# Fitting an antibody to a Streptomyces glutaredoxin-like protein

A tryptophan sits in a loop just ahead of the Cys-Gly-Tyr-Cys motif of this Streptomyces glutaredoxin-like protein, with acidic residues and an arginine-rich helix nearby. The binder is an antibody Fv. Every structure here is modeled, so every effect on binding is a prediction.

Target: MQGTLTMYSTTWCGYCRRLKSQLDREGISYVEINIEEDPQSAAFVEKANNGNQTVPTVLVVPPNGGENIVMTNPSLAQVKQALAI

Starting antibody: VH: QVQLQQSGAELSKPGASVKMSCKASGYTFTSNAIHWIKQRPGQGLEWIGYINLKTGGTEYNQNFKDKATLTADKSSSTAYMELSSLTSEDSAVYYCARYTDDDSYWGQGTTLTVSS VL: DIQLTQSPSSLAVSAGDNVTMSCKSSQSDDADDPDLISLAWYQQKPGQSPKLLIYWLSRRHSGVPDRFTGSGSGTDFTLTISRVQVEDLAIYYCHQSLHLMTFGGGTKLEIK

The two are predicted to dock like this:
Amino acid sequence: MQGTLTMYSTTWCGYCRRLKSQLDREGISYVEINIEEDPQSAAFVEKANNGNQTVPTVLVVPPNGGENIVMTNPSLAQVKQALAI
Amino acid sequence: QVQLQQSGAELSKPGASVKMSCKASGYTFTSNAIHWIKQRPGQGLEWIGYINLKTGGTEYNQNFKDKATLTADKSSSTAYMELSSLTSEDSAVYYCARYTDDDSYWGQGTTLTVSS
Amino acid sequence: DIQLTQSPSSLAVSAGDNVTMSCKSSQSDDADDPDLISLAWYQQKPGQSPKLLIYWLSRRHSGVPDRFTGSGSGTDFTLTISRVQVEDLAIYYCHQSLHLMTFGGGTKLEIK
């Protein structure tokens, strides 16, 4: 079972643009959610970041049913490790 | 066209609080965050923080966490900034701004004067 | 937080001169693609709100003359104005949006 990757972002976030470019270059699939447009996702990011809407924040559902991993402003290497790729 | 209309000039005394507004209008669906920026006379620009008009979420420059409180009224697309425990160092022009990744839109500024 | 330090704080030149001003970041921005560098320059003329001049390191905002050039890499960024005009009298601020937002202290350009 392939892992899944969700990136929470805003359009004006430089690190978000950076991580997206890195993922695109390596052909790694992800779903992007703009938290400015999705209150439920904004609340999720706030809970994960001690009340701040810090982006990028990613949610990885690892392959083979492991525990979900939430990372704030991760490197590409950290994302790939969480995805086991 | 995105426009940001700020409230009028304020005159306050030390120790008081003040609340100013920034009303967003026009058609854009790329960003709902209103950023606030301070500029003292003859000084540079300081980013205070932002508030998301749709969600109410905030982020603050740590230097302003105990000074500024950002709130919003979603139904009127209006952001508010309250400044507390005013001192002469709070005398400044305060701008609100909206950013996209390749553009920015600024209000006209609200001048706050804190004097005894 | 990312801090931006601008230099010089002010300079005065004659119309027609070329000028260069510096912005140094506390964190390196080493993106492979210059368009991924989230460094901008703002121009603020007396009595006006700041206006976007350069975004993504070197892209001129709409209506900005080509005598304004942004460049740099790593921690060191530069705004160059060739053949300075009288209307270029302003304070110039660098700005980063890689993480949150930060402005530099500004460089005031005066025309003799």

H: and L: mark the heavy and light chains, each numbered sequentially; target residues have no prefix. Each step is compared with the parent sequence, the best design so far.

## Step 1: H:Y50V + L:S97L

H:Tyr50 lies against Trp12 and hydrogen-bonds to the Gln53 backbone, while L:Ser97 makes a backbone hydrogen bond with Gly14. Predicted binding is essentially unchanged, and the parent stays. H:Val50 loses steady contact, but L:Leu97 keeps the backbone bond and reaches Trp12, perhaps compensating.

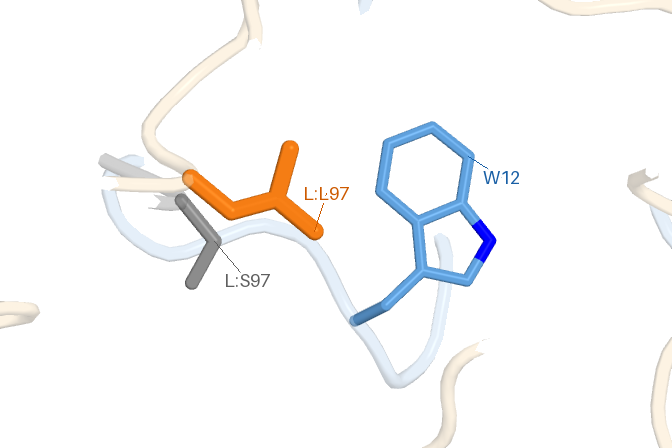
L:S97L beside Trp12, with the old side chain gray, the new one orange and target residues blue. Throughout, dashed lines are the polar contacts of just the one model drawn; the text counts only contacts that most of the models share.

## Step 2: H:S31D + H:Y99F

H:Ser31 hydrogen-bonds to Glu36, and H:Tyr99 grazes Trp12. The variant ranks lower and is dropped. It has no reliable modeled placement, though repulsion between the new aspartate and Glu36 is plausible.

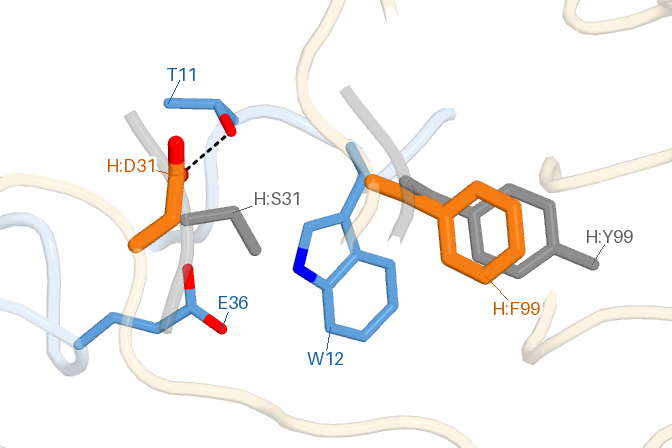
H:S31D + H:Y99F with Thr11, Trp12 and Glu36.

## Step 3: H:F29L + L:L36S

H:Phe29 only brushes Glu37, whereas L:Leu36 rests against Arg17, Arg18 and Ser21. The pair underperforms in silico and is discarded. The binding geometry is uncertain, but serine may be too small to cover the arginines' hydrocarbon stems.

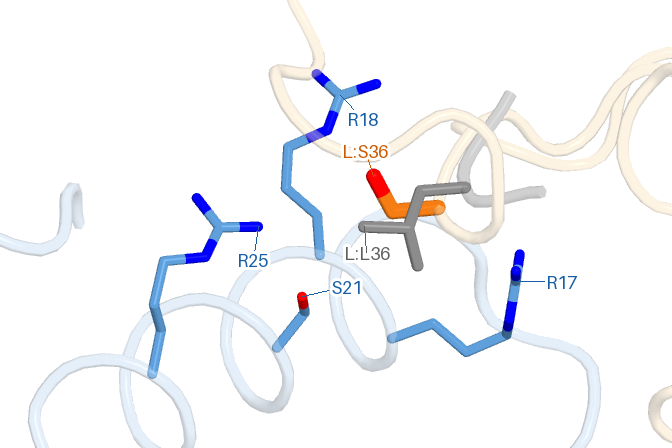
L:L36S with Arg17, Arg18, Ser21 and Arg25.

## Step 4: H:A33P + H:Y50V

H:Ala33 and H:Tyr50 both touch Trp12, and hydrogen-bond to Glu36 and the Gln53 backbone, respectively. The variant ranks about level with the parent, which is retained. Proline, lacking a backbone NH, merely leans on Glu36, while valine still meets Trp12. Both hydrogen bonds appear dispensable here.

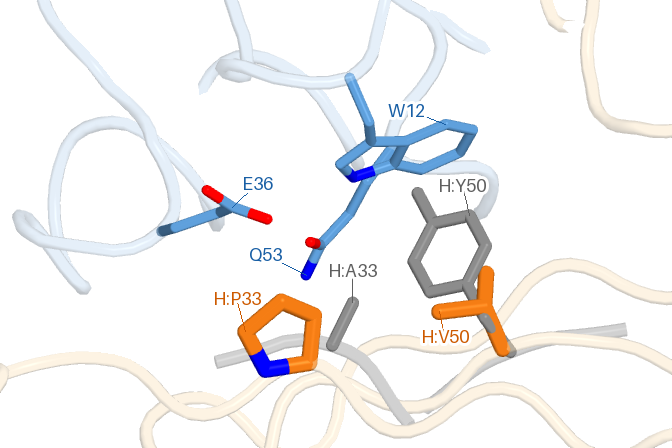
H:A33P + H:Y50V with Trp12, Glu36 and Gln53.

## Step 5: H:S31N + H:D101Q

H:Ser31 bonds to Glu36, and H:Asp101 has marginal contact with Thr11. Predicted affinity is higher, making this the new parent. H:Asn31 hydrogen-bonds to Thr11, H:Gln101 settles against it, and H:Glu59 gains a bond to Thr54. Neutral amides may suit this polar loop, although neither mutation is tested alone.

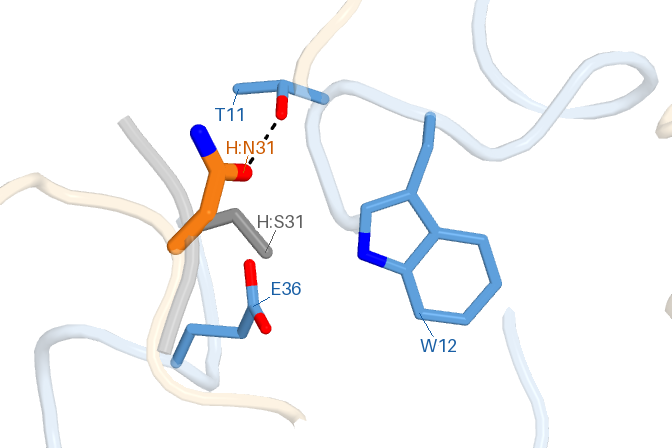
H:S31N with Thr11, Trp12 and Glu36.

## Step 6: H:G57T + H:T58S + L:L98I

H:Gly57 skims Glu46 and Gln53, and H:Thr58 skims Asn52 and Gln53. L:Leu98 contacts Gly14, Tyr15 and Arg18, and bonds backbone to backbone with Tyr15. Predicted binding is much weaker, so the parent stays. No dependable complex emerges; branching near the backbone at H:57 or L:98 could distort either loop.

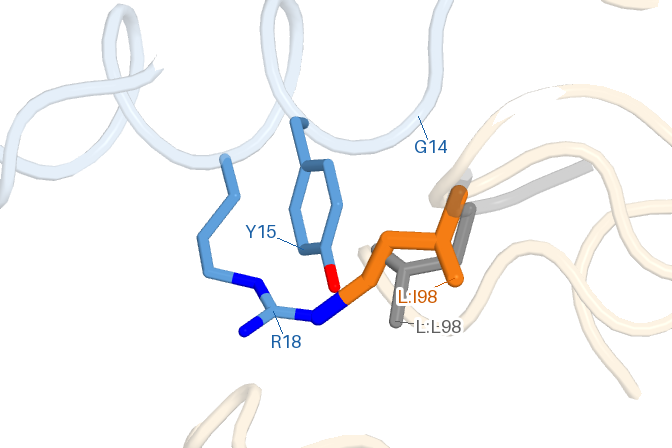
L:L98I with Gly14, Tyr15 and Arg18.

## Step 7: H:N31Y + L:D30E

H:Asn31 hydrogen-bonds to Thr11, while L:Asp30 lies at the fringe of Arg18. The combination is predicted to impair binding and is set aside. Its placement is unresolved, but tyrosine may be too bulky to reproduce the asparagine's bond.

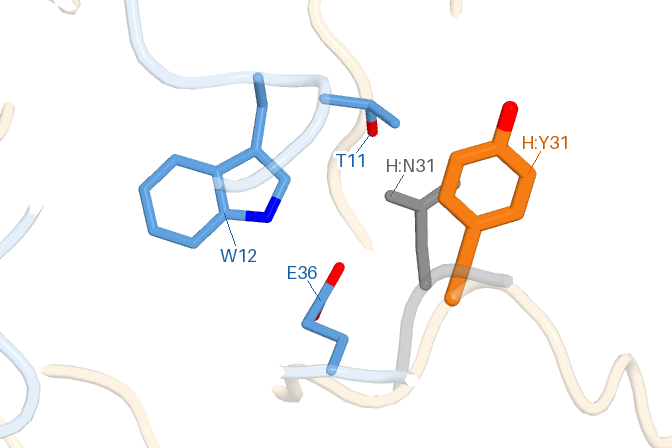
H:N31Y, laid onto the parent's pose, with Thr11, Trp12 and Glu36.

## Step 8: H:A33L + H:Y99P

H:Ala33 bonds through its backbone to Glu36, and H:Tyr99 now lies against Trp12. This variant outperforms the parent in silico and replaces it. H:Leu33 spans Thr10, Trp12 and Glu36, while H:Pro99 and L:Met101 have little contact with Trp12. Leucine's added nonpolar surface may help in this setting, or proline may stiffen its loop.

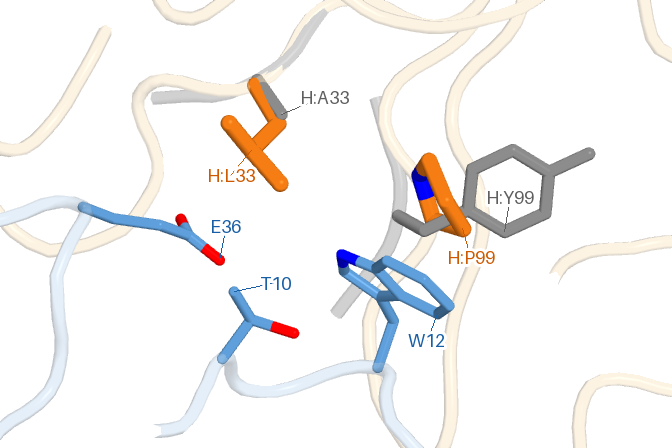
H:A33L + H:Y99P with Thr10, Trp12 and Glu36.

## Step 9: L:D29E + L:D35A

L:Asp29 forms a salt bridge with Arg18, and the L:Asp35 backbone bonds to Arg17. Predicted affinity is lower, and neither mutation is kept. Alanine preserves the backbone bond, but glutamate scarcely meets Arg18. The salt bridge seems to depend on side-chain length as well as charge.

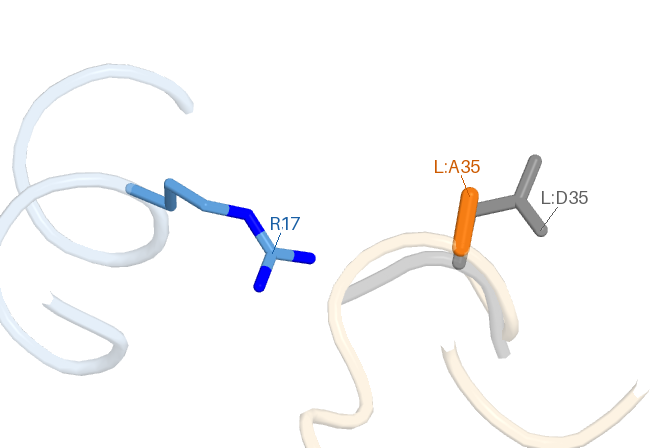
L:D35A beside Arg17.

## Step 10: H:N32H + H:L33A + H:H35K

H:Asn32 hydrogen-bonds with Glu36, H:Leu33 touches Thr10, Trp12 and Glu36, and H:His35 adjoins Trp12. The trio ranks far higher and becomes the parent.

The restored H:Ala33 regains its backbone bond to Glu36, yet H:His32 hardly reaches that residue and H:Lys35 has no persistent partner. Elsewhere, H:Asn52 bonds to the Ile35 backbone, H:Lys54 meets Glu37 and H:Pro99 closes on Trp12, while bonds to Gln53 and Thr54 disappear. The heavy chain may have reseated, and added positive charge could suit the acidic loop, but the contacts do not fully explain so large a gain.

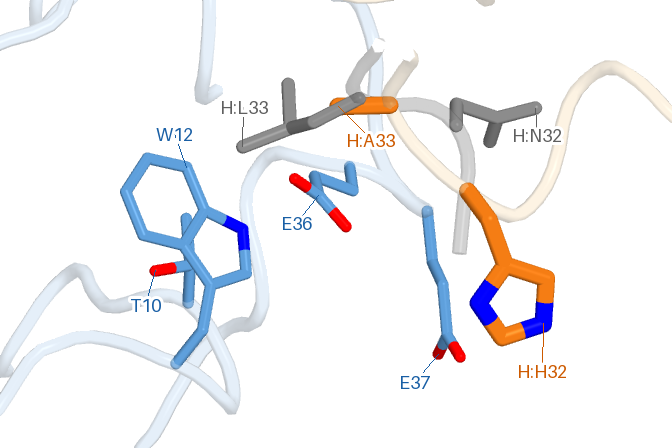
H:N32H + H:L33A with Thr10, Trp12, Glu36 and Glu37.

## Step 11: L:W56Q + L:L98S

L:Trp56 lies against Arg17, and L:Leu98 covers Gly14 and Tyr15, bonding to both backbones. The variant underperforms badly in silico and is dropped. Glutamine makes little contact with Arg17, and serine touches Tyr15 without the backbone bonds. Losing an aromatic partner for arginine and the leucine's packing could both contribute.

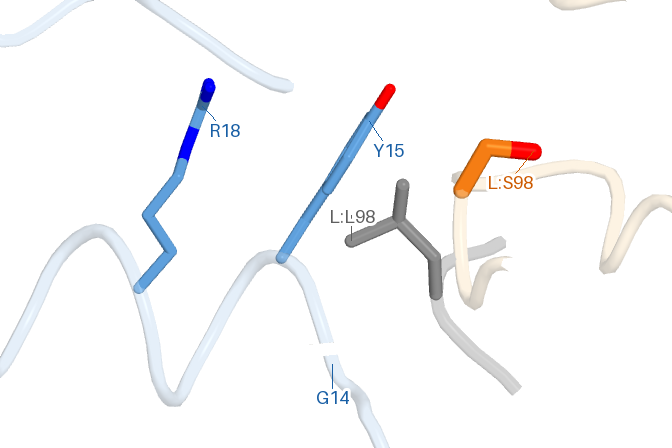
L:L98S with Gly14, Tyr15 and Arg18.

## Step 12: L:L36N + L:L98T

L:Leu36 contacts Arg17 and Ser21, with a backbone bond to Arg18; L:Leu98 holds Gly14 and Tyr15. Predicted binding is far weaker, leaving the parent in place. Asparagine keeps the Ser21 contact and shifts its backbone bond to Arg17, but no longer covers that arginine. Threonine touches Tyr15 but loses the backbone bonds. Together with the isoleucine and serine variants, this suggests that leucine's particular shape positions the L:98 backbone.

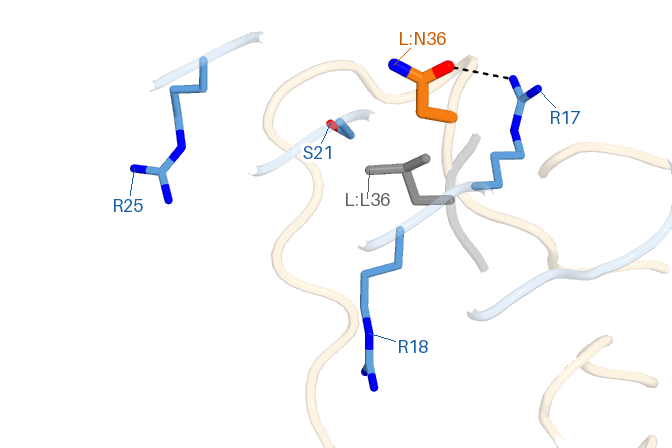
L:L36N with Arg17, Arg18, Ser21 and Arg25.

## Step 13: H:T58S + L:M101F

H:Thr58 brushes Asn52, and L:Met101 again touches Trp12. The pair is predicted to improve binding and is carried forward. Serine remains peripheral, while phenylalanine keeps the Trp12 contact. A rigid aromatic ring may fit the indole better than flexible methionine, though serine's contribution cannot be separated.

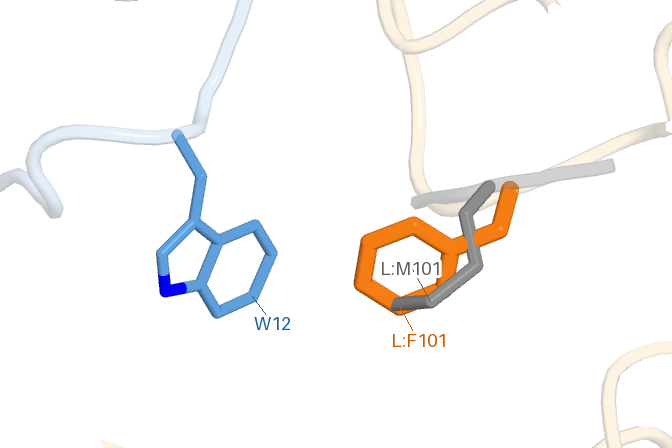
L:M101F beside Trp12.

## Step 14: H:Y50S + H:T100S + L:D29Y

H:Tyr50 flanks Trp12, H:Thr100 grazes it, and L:Asp29 pairs with Arg18. The variant ranks far lower and is discarded. Its geometry is uncertain, but tyrosine cannot form the salt bridge, and serine at H:50 offers less nonpolar surface than the valine tolerated earlier.

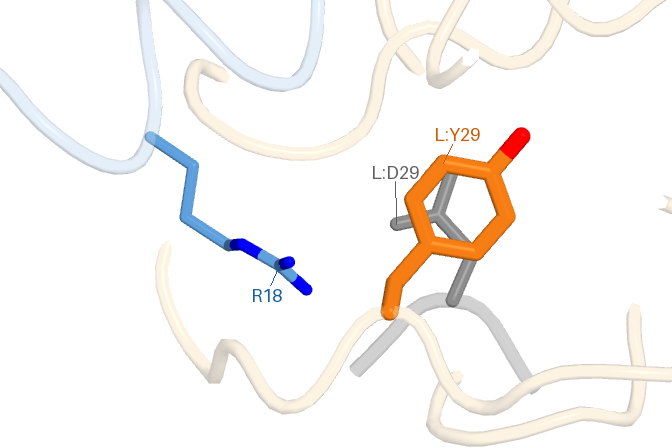
L:D29Y beside Arg18.

## Step 15: L:D29V + L:D30T

L:Asp29 makes the Arg18 salt bridge, with L:Asp30 at its edge. Predicted affinity is much lower, and the parent stands. No trustworthy pose results; removing both negative charges probably leaves Arg18 without a counterion.

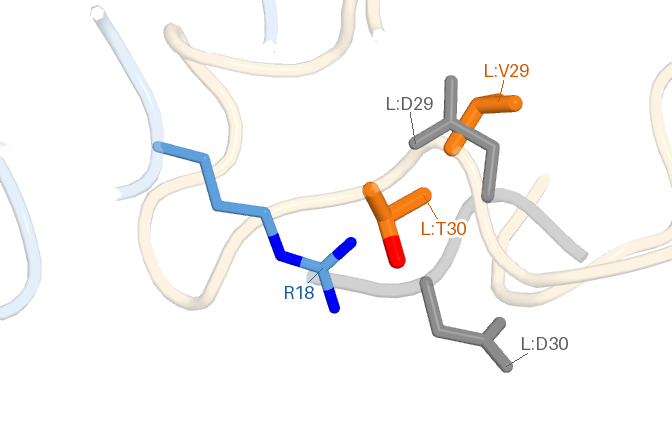
L:D29V + L:D30T beside Arg18.

## The resulting design

The best design comes from step 13 and carries H:S31N + H:N32H + H:H35K + H:T58S + H:Y99P + H:D101Q + L:M101F. It ranks far higher than the starting antibody, with a confidently modeled interface.

Final antibody: VH: QVQLQQSGAELSKPGASVKMSCKASGYTFTNHAIKWIKQRPGQGLEWIGYINLKTGGSEYNQNFKDKATLTADKSSSTAYMELSSLTSEDSAVYYCARPTQDDSYWGQGTTLTVSS VL: DIQLTQSPSSLAVSAGDNVTMSCKSSQSDDADDPDLISLAWYQQKPGQSPKLLIYWLSRRHSGVPDRFTGSGSGTDFTLTISRVQVEDLAIYYCHQSLHLFTFGGGTKLEIK

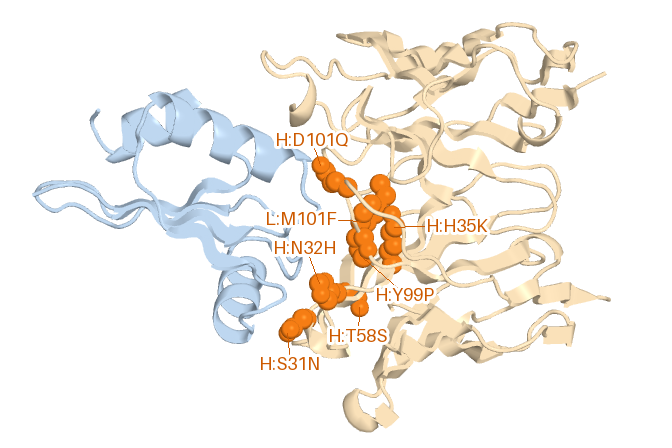
The final complex, with the target pale blue, the binder pale orange and side chains that differ from the start as orange spheres.

## What this target wants

The predictions favor surrounding Trp12 with rings and nonpolar surface, supplied by H:Tyr50, H:Pro99 and L:Phe101. Beside them, neutral H:Gln101 hydrogen-bonds to the Trp12 backbone and Arg17. Along the Ile35–Glu37 loop, they favor small H:Ala33, polar H:Asn52 and basic H:Lys54.

On the helix, the preferred pattern is a short acid at L:29 for Arg18, leucine at L:36 and an aromatic at L:56 against Arg17, and leucine at L:98 against Gly14 and Tyr15.

The models disfavor replacing L:Asp29, even with glutamate, putting polar residues at L:36, and making L:98 smaller or beta-branched. Acidic or bulky residues at H:31 also look unpromising. Because mutations always come in groups, each single-position preference remains an inference.